Editing a nanobody against a bacterial MmcQ/YjbR family protein

The target is a bacterial DNA-binding protein of the MmcQ/YjbR family. Its site is a helix bearing acidic and hydrophobic side chains, together with nearby loop and strand residues.

Target sequence: MNKKELIDFCLSLGPTFADTPFAKMEKGQPTVVMRHLKNKKSFAYISEREGRVNIAIKQKPEIAIELRDFFADINPAFHMNKTHWNDVLLGGDVADEQVCKMVEQSYDLIKPKR

Starting binder, a 125-residue nanobody: QVQLQESGGGLVQPGGSLRLSCAASGFTFKDYSMSWVRQAPGEGREWVSYISRSGSFTYYADSVKGRFTIARDNVKNTLYLLMDSLKSDDTAVYYCARIARGTKGGINVGNLDVWGQGTQVTVSS

Structure prediction before any mutation:
């Protein structure tokens, strides 16, 4: 799963949009922030790290710790609150289907109430 | 003194079942992810299964998936491996092992810092 496919998946989850709020400060490929349309809150940060696609997603703290304990490519988020956010590096020990499930869960955790 | 002690191995017929136990002492068991690893005669060590600190997440090698169940009891400081539908290829010494703090679990046996003595499982007619 490449960066474009991952962005397209995030957009397919519901009323969402992508922006690049850090583009002026970044060199190379900009970080893409995936947001809920209604509340503008971010549920995923998509970037490249050492030639690999990275996605930061929100998780319940207890799930976040246990996932990073097992997967080599799941680690505490570098730029986000480490209690709730993990970095997931694609193309490694996390299957694409698992990445998609974690993204959907992050989307659901952050979506607006009714 | 940090210690892991396996028990419950033995001789069983193909299609049979066994329950392995691993008693942990000398450390805070609930703070560690755990694995089972096996070694068949003349073979290298093969990772079998992993369980997270709380027991909420489990993972299995493809060779045992659907037949083996890893479980833990953090009150009794005990790790389990329930083995069903045993085959001759399951014959091995089974080790209980602790994942080192600050390392990843999963299939990398190099991250296992405490090992038990092992318990023999023999599957033969």
């Amino acid at each position: 799963m490449n960066k474009k496919e991952l962005i397209d998946f995030c957009l397919s989850l519901g009323p969402t949009f992508a922006d690049t709020p850090f583009a002026k400060m970044e060199k190379g490929q900009p970080t893409v922030v995936m947001r809920h349309l209604k509340n503008k809150k971010s549920f995923a940060y998509i970037s490249e790290r050492e030639g690999r696609v990275n996605i930061a997603i929100k998780q319940k703290p207890e799930i976040a710790i246990e996932l990073r304990d097992f997967f080599a490519d799941i680690n505490p988020a570098f730029h986000m609150n480490k209690t709730h956010w993990n970095d997931v590096l694609l193309g490694g020990d996390v299957a694409d289907e698992q990445v998609c499930k974690m993204v959907e869960q992050s989307y659901d955790l952050i979506k607006p109430k009714r | 003194q940090v210690q892991l002690q396996e028990s419950g191995g033995g001789l069983v017929q193909p299609g049979g079942s066994l329950r392995l136990s691993c008693a942990a002492s000398g450390f805070t068991f609930k703070d560690y992810s755990m694995s089972w690893v096996r070694q068949a005669p003349g073979e290298g060590r093969e990772w079998v299964s992993y369980i997270s600190r709380s027991g909420s997440f489990t993972y299995y090698a493809d060779s045992v998936k659907g037949r083996f169940t890893i479980a833990r009891d953090n009150v009794k400081n005990t790790l389990y491996l329930l083995m069903d539908s045993l085959k001759s290829d399951d014959t091995a010494v089974y080790y209980c092992a602790r994942i080192a703090r600050g390392t990843k679990g999963g299939i990398n046996v190099g991250n296992l810092d405490v090992w038990g003595q092992g318990t023999q499982v023999t599957v033969s007619s």

Every structure and binding outcome here comes from prediction rather than measurement. Numbering is sequential along each chain and follows no antibody scheme.

At the start, the binder's CDR2 loop meets the helix: Ser52 and Ser54 hydrogen-bond to target Glu66, Arg53 pairs with target Asp69, and Tyr50 and Tyr59 rest against target Phe70. In CDR3, Lys104 reaches toward target Ala72 and Asn75. Each trial edits the reference, meaning the best design so far, and is compared with it.

Q: Binder Arg53 forms a salt bridge with target Asp69. Would you expect Arg53 to Ala to help the binder engage?

A: No, it should hinder engagement, and the starting design remains the reference. The variant cannot be placed reliably on the target. Alanine may be too short to make useful contact from here.

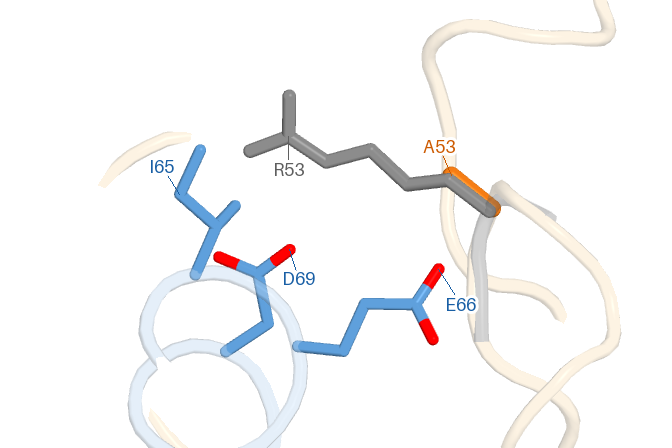
Arg53 to Ala, overlaid on the earlier pose near target Ile65, Glu66 and Asp69, with the old side chain gray, the new one orange and target residues blue. Dashes in these pictures mark polar contacts in a single prediction; only those that persist from model to model count as bonds in the text.

Q: In CDR2, Ser52 hydrogen-bonds to target Glu66, which Ser56 only grazes. Say we engineer Ser52 to Tyr and Ser56 to Tyr. Gain, loss, or no real change in binding?

A: A large predicted loss, and no dependable pose emerges. Two bulky rings may crowd the space beside Glu66, though either could be responsible.

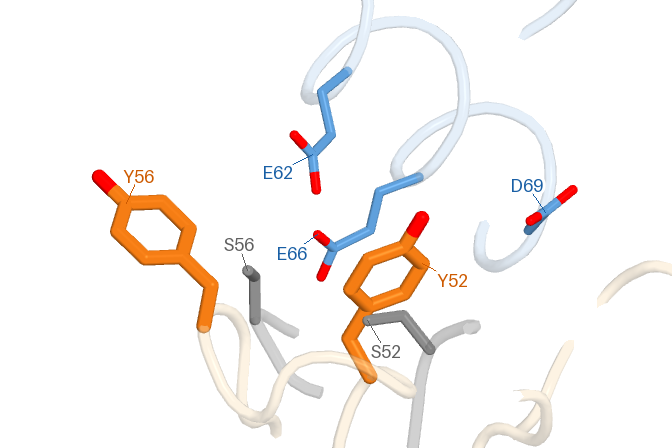
Ser52 to Tyr and Ser56 to Tyr, with target Glu62, Glu66 and Asp69.

Q: Binder Ser56 grazes target Glu66, and Ile107 in CDR3 has no lasting target contact. Does a variant with Ser56 to Ala and Ile107 to Thr lose or gain affinity?

A: It gains predicted affinity and becomes the reference. Ala56 still only brushes Glu66, and Thr107 lightly touches target Phe70. These contacts neither explain the gain nor show which edit matters.

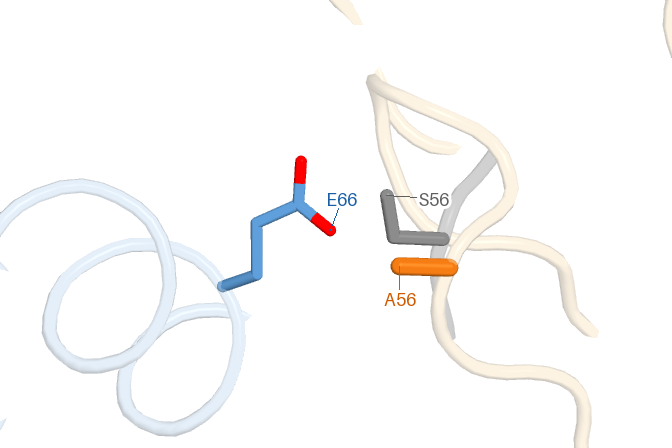
Ser56 to Ala, with target Glu66.

Q: Binder Tyr50 rests against target Phe70, and Arg53 pairs with target Asp69. Would you expect Tyr50 to Pro with Arg53 to Tyr to help?

A: Yes, it should help, and both edits enter the reference. Pro50 keeps the Phe70 contact, while Tyr53 lies against target Glu66 and Asp69. Binder Ser52 and Phe57 now also meet Phe70, and Phe57 reaches target Phe71, although binder Gly106 loses a backbone hydrogen bond to Phe70. The pair may let CDR2 settle more closely on the helix, even without a salt bridge from position 53.

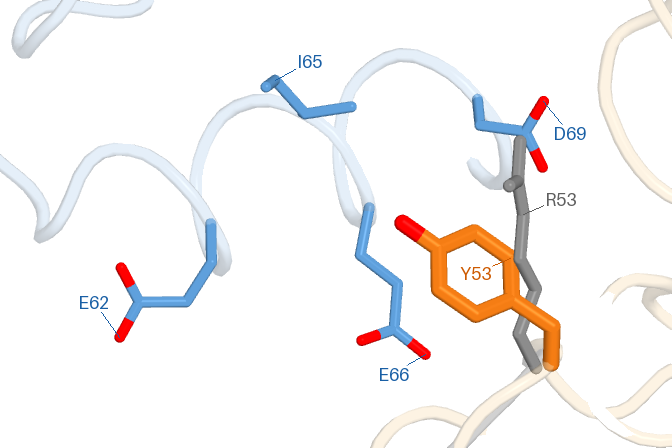
Arg53 to Tyr, with the old binder overlaid on the new pose near target Glu62, Ile65, Glu66 and Asp69.

Q: Ile99 in CDR3 makes no consistent contact with the target. Say we change Ile99 to Lys. Gain, loss, or no real change?

A: A predicted gain, and Lys99 joins the reference. It forms a salt bridge with target Asp69 and hydrogen-bonds to that residue's backbone. A long, positive side chain suits this acidic spot, which probably outweighs the contacts lost from binder Phe57 and Lys104 to target Phe71, and from binder Gly105 to target Phe70.

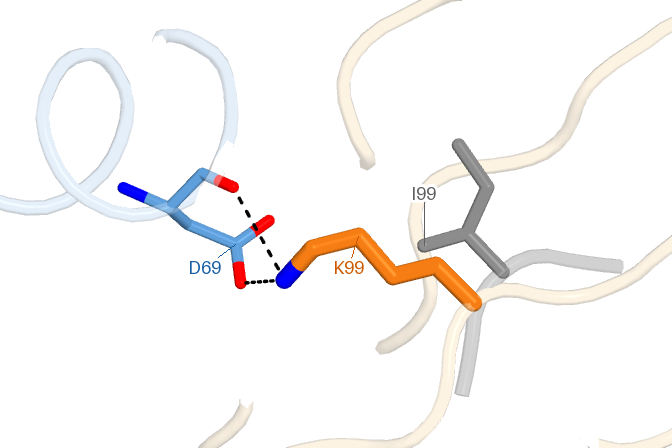
Ile99 to Lys, with target Asp69.

Q: Lys30 in CDR1 has no lasting target contact, while binder Tyr53 lies against target Glu66 and Asp69. With Lys30 to Ser and Tyr53 to Ala, is affinity lost or gained?

A: Predicted affinity is lost, so the reference stands. Ser30 also lacks a lasting contact, Ala53 only skims Glu66, and binder Ser33 loses its hydrogen bond to Asp69. Removing the ring is the likelier cause, given the earlier alanine here, but the edits are not separated.

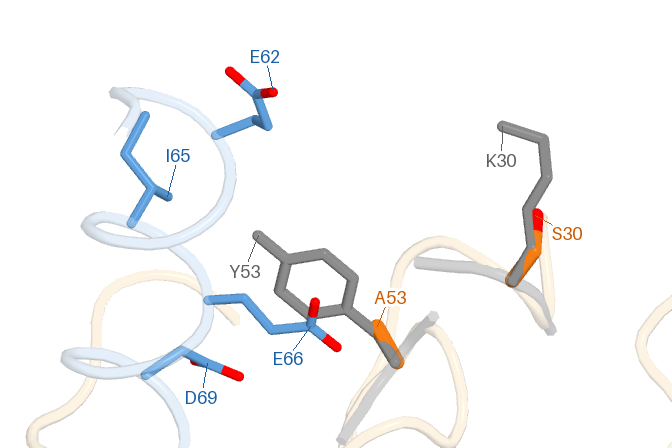
Tyr53 to Ala and Lys30 to Ser, with target Glu62, Ile65, Glu66 and Asp69.

Q: Binder Ala56 brushes target Glu66, and in the current reference Gly106 again shares a backbone hydrogen bond with target Phe70. Would you expect Ala56 to Val and Gly106 to Gln to help?

A: No, they should greatly hinder engagement. Val56 still only brushes Glu66, while Gln106 leans on Phe70 and hydrogen-bonds to the target backbone there and at Asp69. The contacts do not explain the loss; larger residues may strain one loop or both.

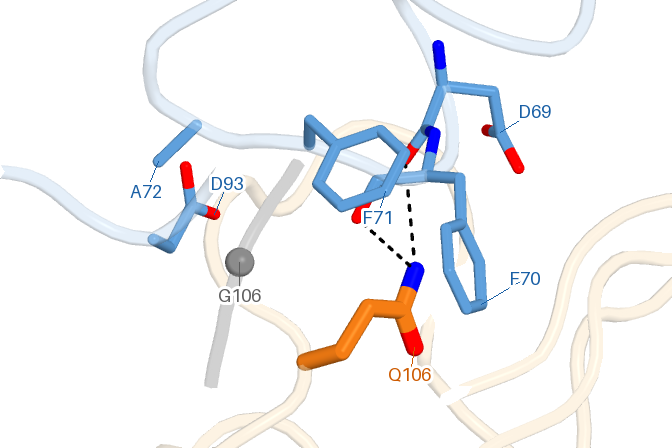
Gly106 to Gln, with target Asp69, Phe70, Phe71, Ala72 and Asp93.

Q: Binder Pro50 sits against target Phe70. Say we change Pro50 to Tyr, restoring the starting residue. Gain, loss, or no real change?

A: A large predicted loss. Tyr50 touches Phe70 and adds a hydrogen bond to target Asp69. However, binder Ser52 no longer presses on Phe70, nor Tyr53 on Asp69, and Lys99 loses its bond to the Asp69 backbone. This lone edit shows that proline is preferred here, probably because its compact ring lets neighboring residues reach the helix.

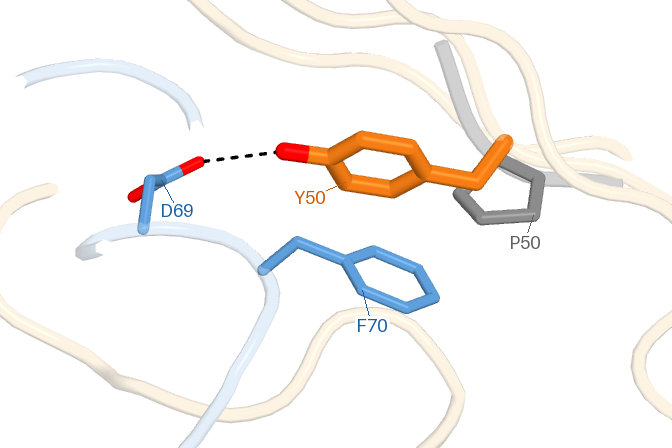
Pro50 to Tyr, with the old binder overlaid on the new pose near target Asp69 and Phe70.

Q: Binder Pro50 meets target Phe70, and Gly105 in CDR3 skims the target from Arg68 through Ala72. Does combining Pro50 to Tyr with Gly105 to Arg lose or gain affinity?

A: It loses a great deal of predicted affinity. Tyr50 stays on Phe70, while Arg105 makes a backbone hydrogen bond with it and rests on target Ala72. Binder Ser52 again loses its Phe70 contact. The tyrosine could account for the loss, and arginine does not rescue it.

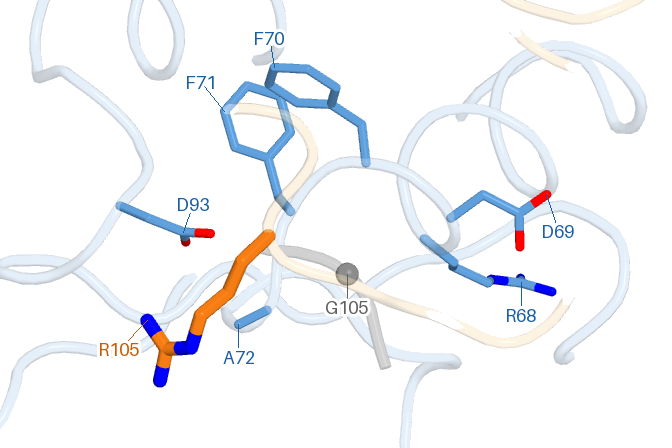
Gly105 to Arg, with target Arg68 through Ala72 and Asp93.

Q: Binder Ser52 and Ser54 both hydrogen-bond to target Glu66, and Ser52 also touches target Phe70. Would you expect Ser52 to Gly and Ser54 to Arg to help?

A: No, they should hinder engagement severely. Gly52 hardly reaches Glu66, and Arg54 keeps only the backbone bond to it while leaning on target Glu62. Binder Ser33 and Tyr53 also lose contacts with target Asp69. A positive charge near these glutamates apparently cannot replace the serines' well-placed hydroxyls.

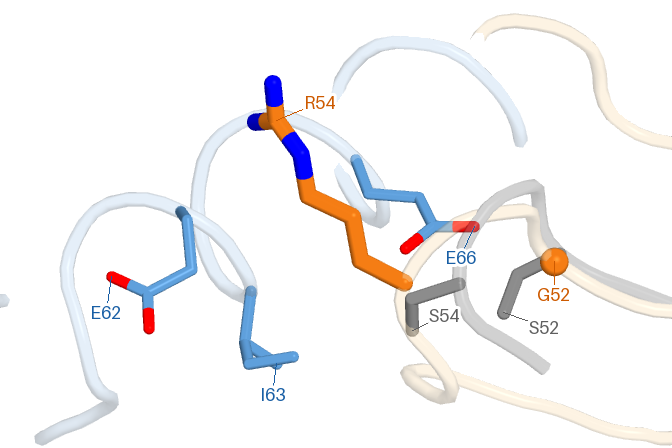
Ser54 to Arg and Ser52 to Gly, with the old binder overlaid on the new pose near target Glu62, Ile63 and Glu66.

Q: Binder Ser54 bonds to target Glu66, and Phe57, also in CDR2, covers target Ile63, Glu66, Leu67 and Phe70. Say we engineer Ser54 to Lys and Phe57 to Val. Gain, loss, or no real change?

A: A large computed loss. Lys54 lies against Glu66 and keeps the backbone bond, but not the side-chain bond. Val57 touches target Leu67, Phe70 and Phe71 but gives up Ile63 and Glu66, and binder Lys99 loses its bonds to target Asp69. Either edit may shift how the binder sits.

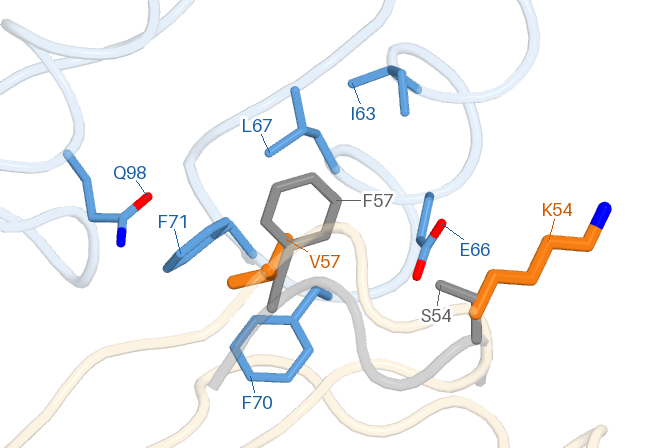
Phe57 to Val and Ser54 to Lys, with target Ile63, Glu66, Leu67, Phe70, Phe71 and Gln98.

Q: Binder Ser54 holds target Glu66 through backbone and side chain, while Gly105 skims target Arg68 through Ala72. With Ser54 to Arg and Gly105 to Arg, does affinity fall or rise?

A: Predicted affinity falls sharply. Arg54 lies along target Glu62 and Glu66, keeping only the backbone bond. Arg105 contacts target Phe70 and forms a salt bridge with target Asp93, but binder Lys99 loses its bond to the target Asp69 backbone. The missing hydroxyl at position 54 is again a plausible contributor.

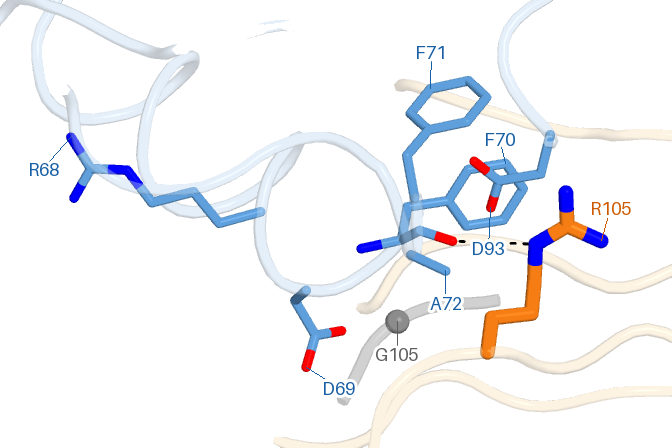
Gly105 to Arg, with target Arg68 through Ala72 and Asp93.

Q: Binder Ser52 nestles against target Glu66 and Phe70, and Thr58 in CDR2 just grazes Phe70. Would you expect Ser52 to Arg and Thr58 to Val to help?

A: No, they should greatly hinder engagement, and the variant's placement is uncertain. Every replacement of Ser52 so far accompanies a large predicted loss, suggesting that a small hydrogen-bond donor fits best, although each comes with a second edit.

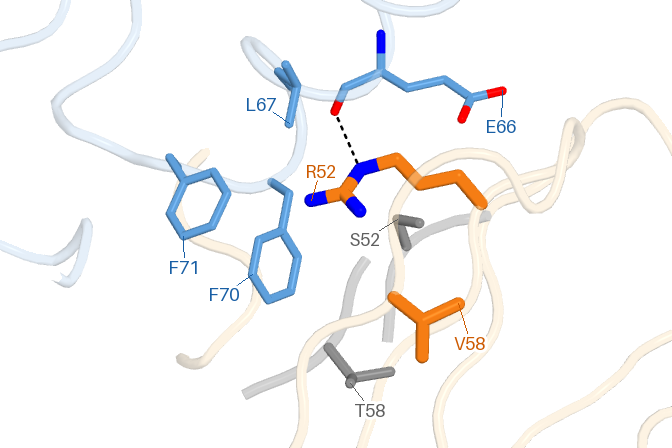
Ser52 to Arg and Thr58 to Val, with target Glu66, Leu67, Phe70 and Phe71.

Q: Binder Gly105 skims target Arg68 through Ala72, and Gly106 bonds backbone to backbone with target Phe70. Say we engineer Gly105 to Glu and Gly106 to Ala. Gain, loss, or no real change?

A: A predicted loss. Glu105 rests on Ala72 and Ala106 on Phe70, but the backbone bond disappears, as does the contact of binder Tyr59 with target Phe71. The glycines may permit a loop shape that other residues adopt less easily.

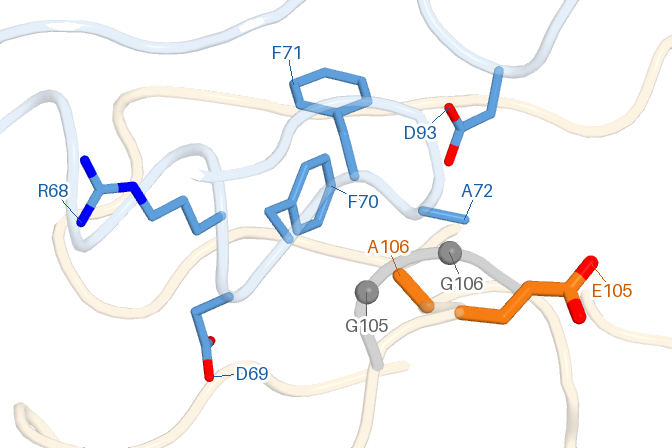
Gly105 to Glu and Gly106 to Ala, with target Arg68 through Ala72 and Asp93.

Q: Binder Ser54 hydrogen-bonds to target Glu66, and binder Lys99 holds target Asp69 through a salt bridge and a bond to its backbone. With Ser54 to Met and Lys99 to Phe, is affinity lost or gained?

A: Predicted affinity drops steeply. Met54 lies against Glu66 and keeps only the backbone bond, while Phe99 has no lasting target contact. New backbone bonds from binder Gly55 and Ala56 to Glu66 do not compensate. Hydrophobic side chains probably make poor partners for these acidic residues, though each edit's share of the loss is unknown.

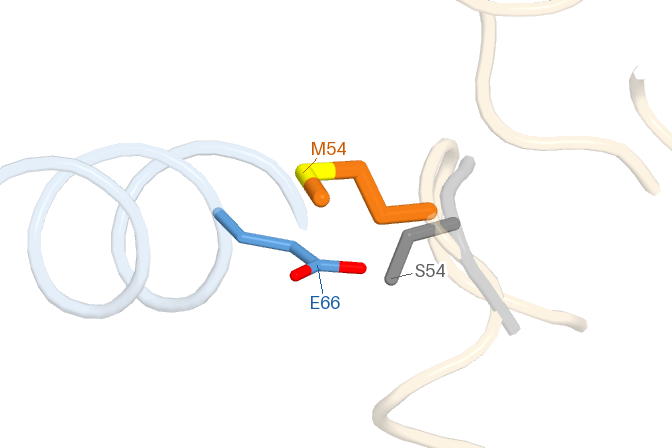
Ser54 to Met, with target Glu66.

Q: Binder Gly105 touches target Arg68 through Ala72 only lightly. Would you expect Gly105 to Arg alone to help?

A: No, it should hinder engagement. Arg105 lies against target Phe70, bonds to its backbone and pairs with target Asp93. Meanwhile, binder Ser33 and Lys99 lose hydrogen bonds to target Asp69, and Tyr59 leaves target Phe71, so the new salt bridge seems to cost more than it brings. The larger predicted losses when Tyr50 or Arg54 accompanies this edit suggest that each adds its own harm.

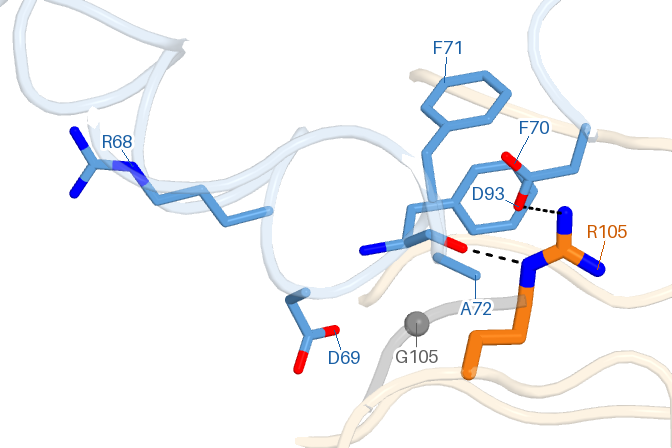
Gly105 to Arg, with target Arg68 through Ala72 and Asp93.

The best design overall carries Tyr50 to Pro, Arg53 to Tyr, Ser56 to Ala, Ile99 to Lys and Ile107 to Thr. It is predicted to bind far better than the starting design, with moderate confidence in the modelled interface.

Final binder: QVQLQESGGGLVQPGGSLRLSCAASGFTFKDYSMSWVRQAPGEGREWVSPISYSGAFTYYADSVKGRFTIARDNVKNTLYLLMDSLKSDDTAVYYCARKARGTKGGTNVGNLDVWGQGTQVTVSS

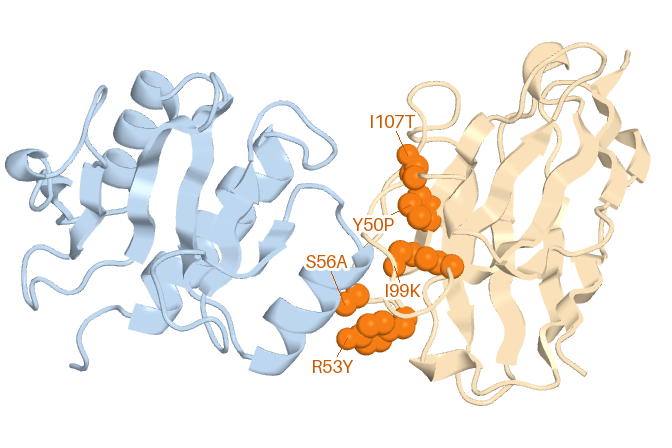
The final complex, with the target pale blue, the binder pale orange and side chains that differ from the start as orange spheres.

The predictions favor a binder centered on target Glu66, Asp69 and Phe70. Glu66 takes hydrogen bonds from small serines at binder positions 52 and 54. Asp69 pairs with a long, positive side chain at binder position 99, supported by Ser33, while the ring of Tyr53 lies across both acids. Around Phe70, the favored binder has a compact Pro50 and aromatic Phe57 and Tyr59. In CDR3, Lys104 reaches target Ala72 and Asn75, and glycines at 105 and 106 seem to suit the loop best.

The predictions argue against tyrosine at binder position 50, alanine at 53, and larger side chains at 52, 54, 105 and 106, although much of that evidence comes from paired edits. Above all, they discourage adding a contact at the expense of the existing bonds to target Glu66 and Asp69.